# Editing a minibinder against a STAS/SEC14 domain protein

The target was a STAS/SEC14 domain-containing protein from Sphingomonadaceae.

Target sequence: MFDAQFDPRRCRLHIRYTGFWSAHDAHAIVDRMRAALAGAAGPAARSFTLLDDLRDWPVQSQEVLEITRGFADLVRRAPVSLNAMIVPSALLRLQVGRTLHDLPNCSIFDTYEEADRWLAKVETVAT

Starting binder sequence: SKLDEIIDEAKTMSPEQRLAFLSYADEFHEADKKGDKKKKKEIYKKLRKEFTKENIKIFKRLTKQLKKEMEAQ

Backbone model:
């Protein structure tokens, strides 16, 4: 499952990733990711923070991970100021860490509280 | 990567089994970092109850590779 919620007060996009994905699921979700990033930016291409919530996303197949490498391209092209990823699994951190080389301003955290605090520093400064 | 290849060997498990298996691997990694020998033994006791000998061989390779790659970061 893929769930994207935009908070206009913080200007933050929160994306929740859940469950095992098939390759078909991953391809379909690329389009949903593109739409969520575009929606957060709006017509003026405003800058926003991104919270990638992988707390309920288990380790995925190599095929799914290859398809989700396209997410990095989408995020890079969007006006994302900071990208925080919540990844408590050591296994999953190694899997996703290989794809993060191409993302500036991306950091991985164990907990929501750490990620939230990190993003808030930029959001406060921007106001 | 070598870790991803080992993880993909678990694809024959049901989704529920695979989740438990990978969760045990994360728990084992944390216990090993802390030197918690009692927790490591408890995890293997659960593995022997819930998984085949073949799957346990995969688990041993997975946790060894996980440790190797985490130390290389």
């Amino acid at each position: 499952m893929f769930d994207a919620q935009f908070d206009p007060r913080r200007c933050r996009l929160h994306i929740r990733y859940t469950g095992f994905w098939s390759a078909h699921d991953a391809h379909a979700i690329v389009d949903r990711m593109r739409a969520a990033l575009a929606g957060a930016a709006g017509p003026a291409a405003r800058s926003f923070t991104l919270l990638d919530d992988l707390r309920d996303w288990p380790v995925q197949s190599q095929e799914v991970l290859e398809i989700t490498r396209g997410f990095a391209d989408l995020v890079r092209r969007a006006p994302v100021s900071l990208n925080a990823m919540i990844v408590p699994s050591a296994l999953l951190r190694l899997q996703v860490g290989r794809t993060l080389h191409d993302l500036p301003n991306c950091s991985i955290f164990d907990t929501y509280e750490e990620a939230d605090r990190w993003l808030a520093k930029v959001e406060t400064v921007a106001t | 990567s070598k870790l991803d290849e080992i993880i993909d060997e678990a694809k024959t498990m049901s989704p529920e089994q695979r989740l438990a298996f990978l969760s045990y691997a994360d728990e084992f990694h944390e216990a090993d970092k802390k030197g918690d020998k009692k927790k490591k033994k408890e995890i293997y006791k659960k593995l022997r109850k819930e998984f085949t000998k073949e799957n346990i061989k995969i688990f041993k390779r997975l946790t060894k590779q996980l440790k190797k790659e985490m130390e290389a970061q």

All structures and binding changes described here were computed, not measured.

## Step 1: R18M

R18M, in the binder's helix 2, was flagged as a possible loss of affinity. R18 had rested against target F20, whereas the methionine variant could not be placed reliably on the target. There were therefore no new contacts to explain the result, and the starting sequence remained the working design.

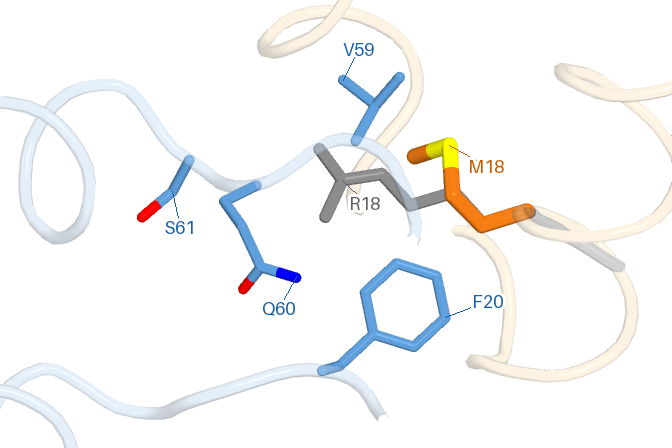
R18M laid onto the earlier design's pose, with the old side chain in gray, the new one in orange and target F20, V59, Q60 and S61 in blue. Dashes in these pictures mark polar contacts in a single prediction; the discussion ignores those that don't recur across predictions.

## Step 2: L22Y

The binder bearing L22Y, in helix 2, was predicted to outperform the working design by a wide margin. Leucine had packed against target V59 and L91. Tyrosine kept those contacts and also reached target F20, suggesting that its longer, flat side chain joined these hydrophobic residues into a continuous packing surface. L22Y was carried forward.

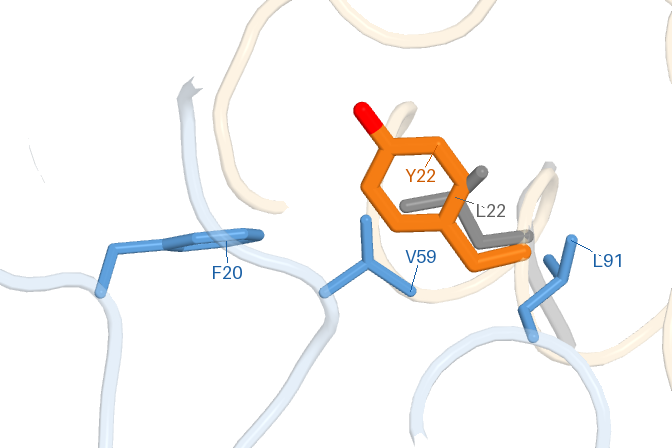
L22Y with target F20, V59 and L91.

## Step 3: Y22W

Y22W rendered the binder less potent in predicted binding. Tryptophan still met target V59 and L91 but lost F20, and binder D26 stopped packing against target L91. The larger ring system probably had an unsuitable shape for this space, so aromatic character alone was not enough. Y22 stayed.

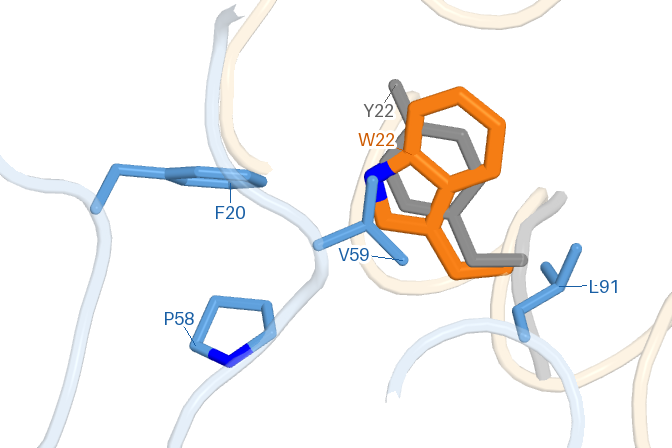
Y22W with target F20, P58, V59 and L91.

## Step 4: L19E, L62M and L66A

With L19E in helix 2 and L62M and L66A in helix 4, predicted binding was about the same as for the working design. E19 kept target F20 but lost P58, and M62 retained target L91. Where L66 had covered target A90, L91 and L94, the short alanine only grazed L91 and L94.

Elsewhere, binder M70 gained target A90, binder Y22 and D26 lost their packing against target L91, and binder E69 lost target L94. The contacts did not explain why this thinner interface fared no worse. The edits were not kept.

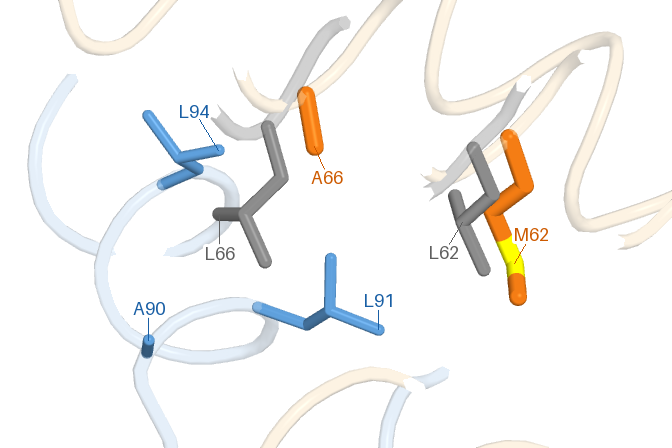
L66A and L62M with target A90, L91 and L94.

## Step 5: L62Y

L62Y was flagged for a large predicted loss of affinity. The helix 4 leucine had sat against target L91, and the tyrosine variant gave no dependable bound arrangement. A rigid ring may have been too bulky where leucine and flexible methionine both fitted, although no contacts were available to support this. L62 was retained.

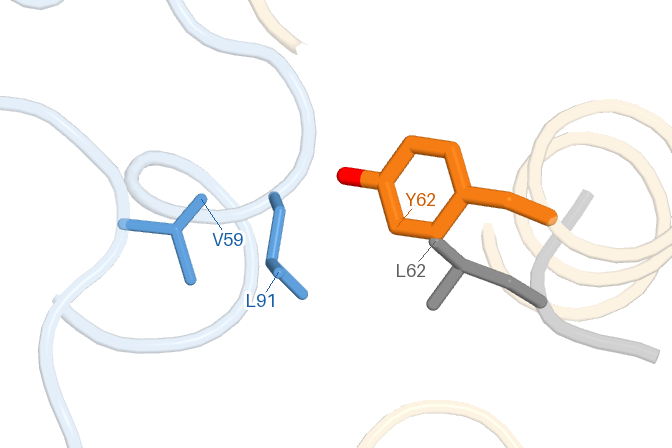
L62Y with target V59 and L91.

## Step 6: R18W

The binder bearing R18W fell far short of the working design in modelled binding. Arginine had touched only target F20, while tryptophan added packing against target V59 and S61 and a hydrogen bond to the V59 backbone. However, binder Y22 lost its contact with target F20. The large ring may have gained its contacts at the expense of a more valuable one, and the edit was dropped.

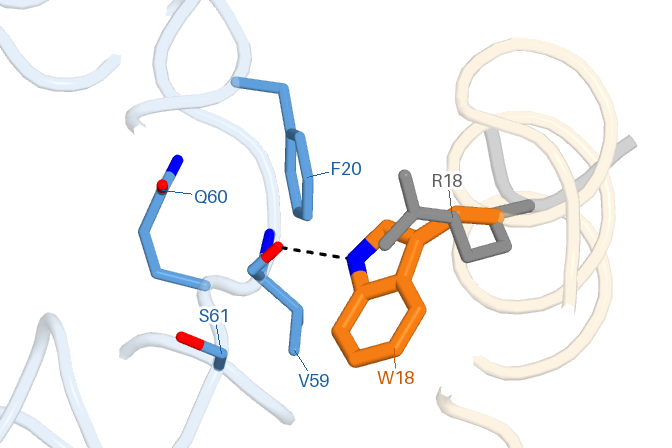
R18W with target F20, V59, Q60 and S61.

## Step 7: Y22M

Y22M made the binder less potent in computed binding. Methionine packed against target V59 and L91 but missed F20, just as leucine and tryptophan had. This shared pattern suggested that the advantage of tyrosine lay in reaching target F20 as well. Y22 again stayed.

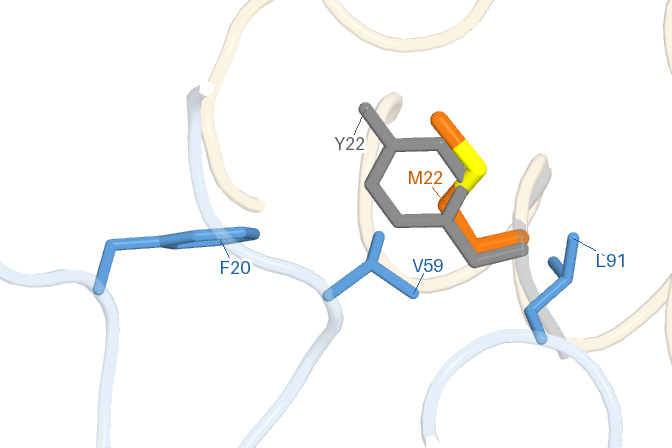
Y22M with target F20, V59 and L91.

## Step 8: Y22M, L62M and E69D

With Y22M, L62M and E69D in place, binding was predicted to be far weaker than for the working design. M22 again missed target F20, and M62 kept target L91. In helix 4, the shorter D69 still touched target L94 but lacked the salt bridge that E69 had made with target R98.

The drop exceeded that for Y22M alone, so the helix 4 edits probably added a cost, though their shares could not be separated. None of the edits was adopted.

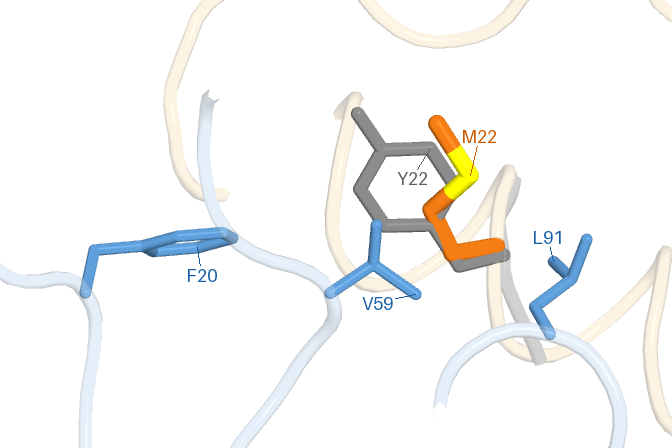
Y22M in the combined variant, with target F20, V59 and L91.

## Step 9: D4N, R18M and L66M

The combination of D4N, R18M and L66M was flagged as a possible affinity gain. In helix 1, N4 preserved the packing against target Q62 and the hydrogen bond to target Q95, but its neutral amide gave up the salt bridge to target R98. M18 took over the contact with target F20, and M66 covered target A90, L91 and L94 as leucine had. Binder D26 lost its packing against target L91.

These contacts did not account for the gain, and no single edit could be credited. R18M had fared worse alone in step 1, so its effect may have depended on the surrounding sequence. All three edits entered the working design.

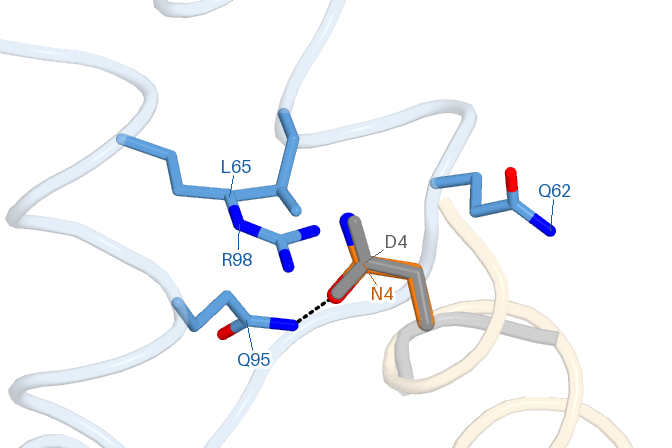
D4N with target Q62, L65, Q95 and R98.

## Step 10: M70A

The binder bearing M70A was predicted to perform like the working design. Methionine, near the end of helix 4, had leaned on target L94, which alanine hardly reached. That contact apparently contributed little, perhaps because binder L3 and M66 also covered target L94. M70 was left in place.

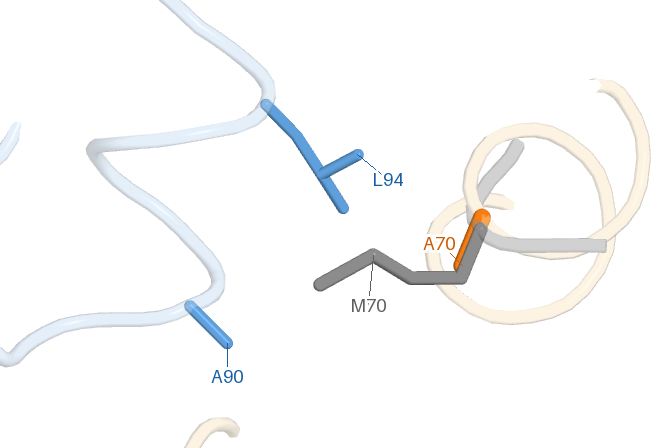
M70A with target A90 and L94.

## Step 11: K11M

K11M, in the loop after helix 1, rendered the binder more potent in predicted binding. Lysine had made a hydrogen bond to the backbone of target V59. Methionine instead lay against target F20, V59, Q60 and S61, while binder P15 lost its packing against target F20.

An uncharged, flexible side chain probably suited this partly hydrophobic loop surface, since it could cover it without the cost of stripping water from a charge. K11M was carried forward.

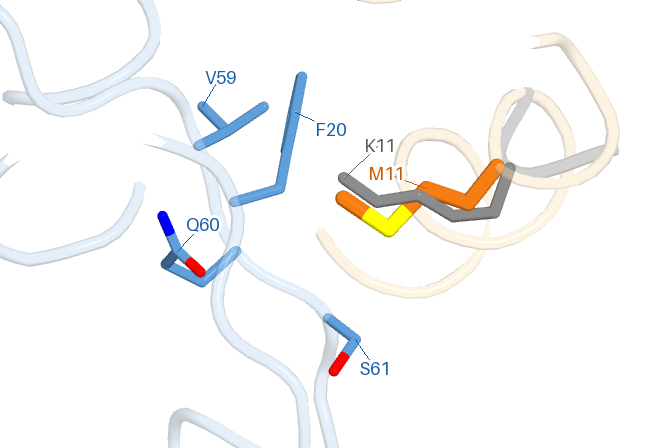
K11M with target F20, V59, Q60 and S61.

## Step 12: Y22F

With Y22F in place, expected binding was about the same as for the working design. Phenylalanine, which lacks only the hydroxyl of tyrosine, still spanned target F20, V59 and L91. This pointed to the ring as the useful part of the side chain. The working design kept Y22.

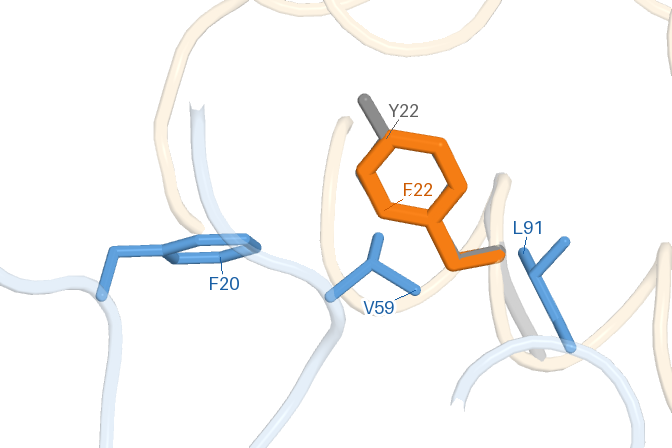
Y22F with target F20, V59 and L91.

## Step 13: P15G

P15G was flagged as possibly making no difference to predicted affinity. By now this proline, early in helix 2, only brushed target F20, and glycine did the same. Removing the side chain evidently sacrificed little at the interface. The edit was not kept.

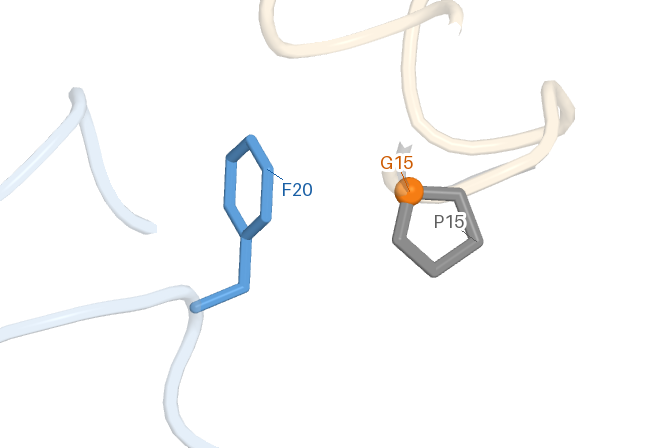
P15G with target F20.

## Step 14: P15E

The binder bearing P15E roughly matched the working design in modelled binding. Glutamate packed against target F20 where proline had scarcely touched it, yet the added contact brought no clear benefit. Together with the glycine result, this suggested a tolerant position at the edge of the interface. P15 stayed.

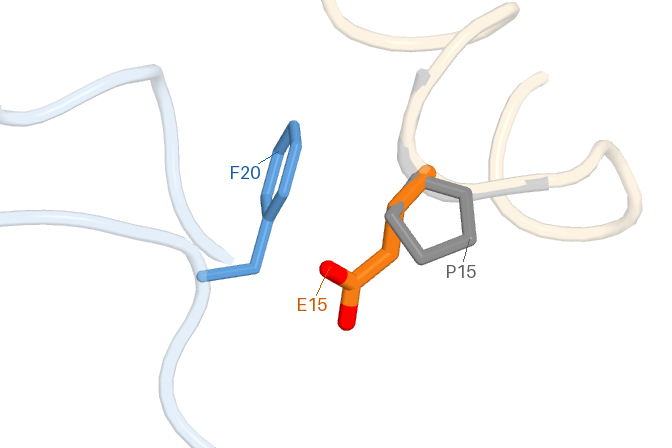
P15E with target F20.

## Step 15: E5Y, D26N and L62M

E5Y, D26N and L62M together left the binder less potent in computed binding. In helix 1, Y5 packed against target Q62, which glutamate had only skimmed. In helix 2, N26 kept the packing and hydrogen bonding with target S89 and the bonds to the backbone of target A90 and L91. M62 retained target L91, binder I7 gained target Q95, and binder E69 lost target L94.

The contacts offered no clear cause. A charged aspartate may suit the backbone amides at the start of a target helix better than asparagine does, but D26N was never tried alone. The edits were discarded.

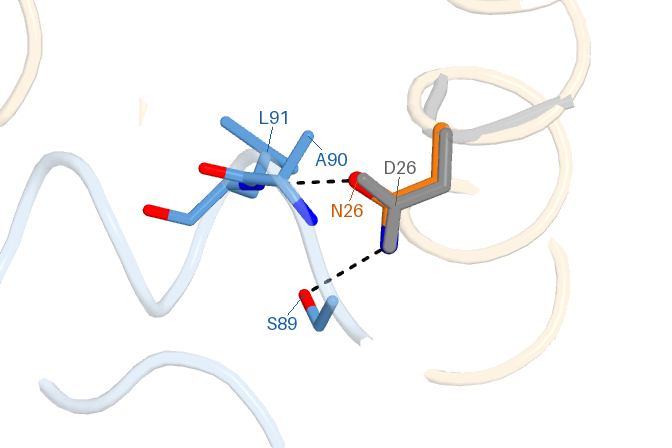
D26N with target S89, A90 and L91.

## Step 16: N4Y, E5L and Y22W

With N4Y, E5L and Y22W in place, predicted binding was much weaker than for the working design. Y4 left target Q62, packed against target Q95 and made its hydrogen bond to that residue's backbone instead. L5 found no consistent partner, and W22 again lost target F20.

Binder D8 also lost its packing and side-chain hydrogen bond with target Q62, and binder I7 lost target L91. New contacts from binder P15 to target F20 and from binder E69 to target R98, the latter a salt bridge, did not compensate. Since Y22W alone had cost less, the disturbance along helix 1 probably added to the loss. The working design was unchanged.

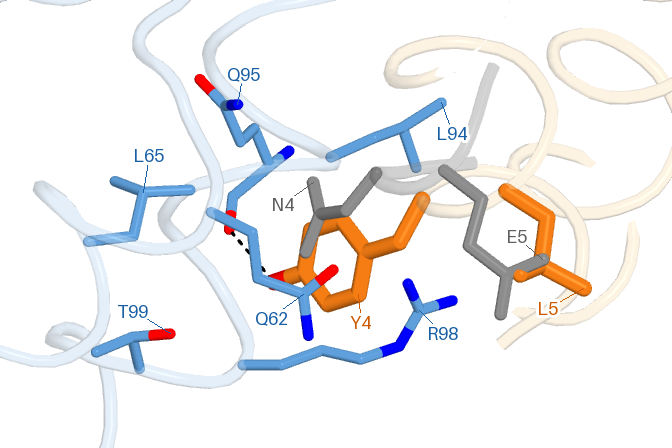
N4Y and E5L with target Q62, L65, L94, Q95, R98 and T99.

## Step 17: N4Y, D8E and M11L

The combination of N4Y, D8E and M11L was flagged for a large predicted affinity loss. Y4 packed against target Q62, L65 and Q95 and again bonded to the Q95 backbone. The longer E8 kept the hydrogen bond to the backbone of target Q62 but lost the other contacts that D8 had made there. Branched L11 reached only target S61, giving up F20, V59 and Q60.

Binder P15 gained target F20, and target A90 exchanged its contact with binder M70 for one with binder H29. A poorer fit along the target loop and at target Q62 was a plausible cause, though no edit was isolated. None was kept.

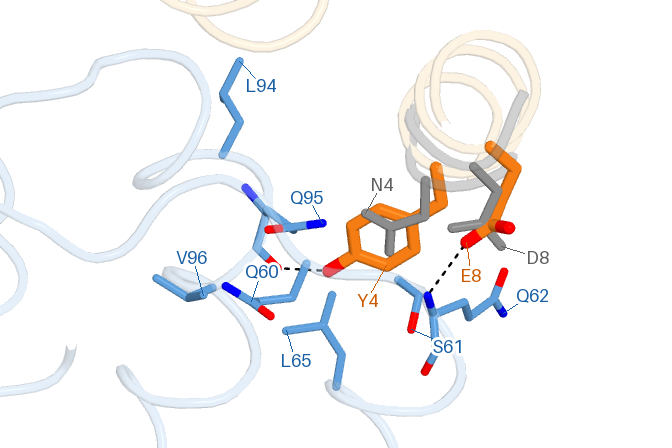
N4Y and D8E with target Q60, S61, Q62, L65, L94, Q95 and V96.

## The final design

The best design was the one reached in step 11, carrying D4N, K11M, R18M, L22Y and L66M. It was predicted to bind far better than the starting binder, with a confidently modelled interface.

Final binder sequence: SKLNEIIDEAMTMSPEQMLAFYSYADEFHEADKKGDKKKKKEIYKKLRKEFTKENIKIFKRLTKQMKKEMEAQ

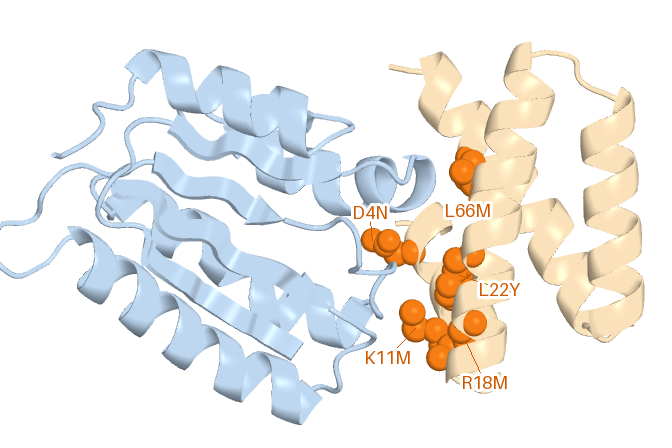
The final complex, with the target in pale blue, the binder in pale orange and the side chains that differ from the start as orange spheres.

## What this target wants from a binder

The predictions favored close hydrophobic coverage of target F20, V59 and L91. The clearest preferences were for tyrosine or phenylalanine at binder position 22, spanning that patch, and for methionine at position 11, lying against target F20 and the loop from V59 to S61. Binder L3, I7, M18, L19, L62 and M66 supplied the surrounding nonpolar packing, while positions 15 and 70 tolerated the edits tried.

At the polar edges, the favored design used short side chains: binder N4 for target Q95, binder D8 for target Q62, and binder D26 for target S89 and the adjoining backbone. These preferences were less certain because they came from combined edits.

The predictions argued against leucine, methionine or tryptophan at binder position 22, tryptophan at 18, tyrosine at 62 and, more tentatively, tyrosine at 4. Added bulk was favored where it extended the existing packing, and disfavored where the residue at binder position 22 lost touch with target F20.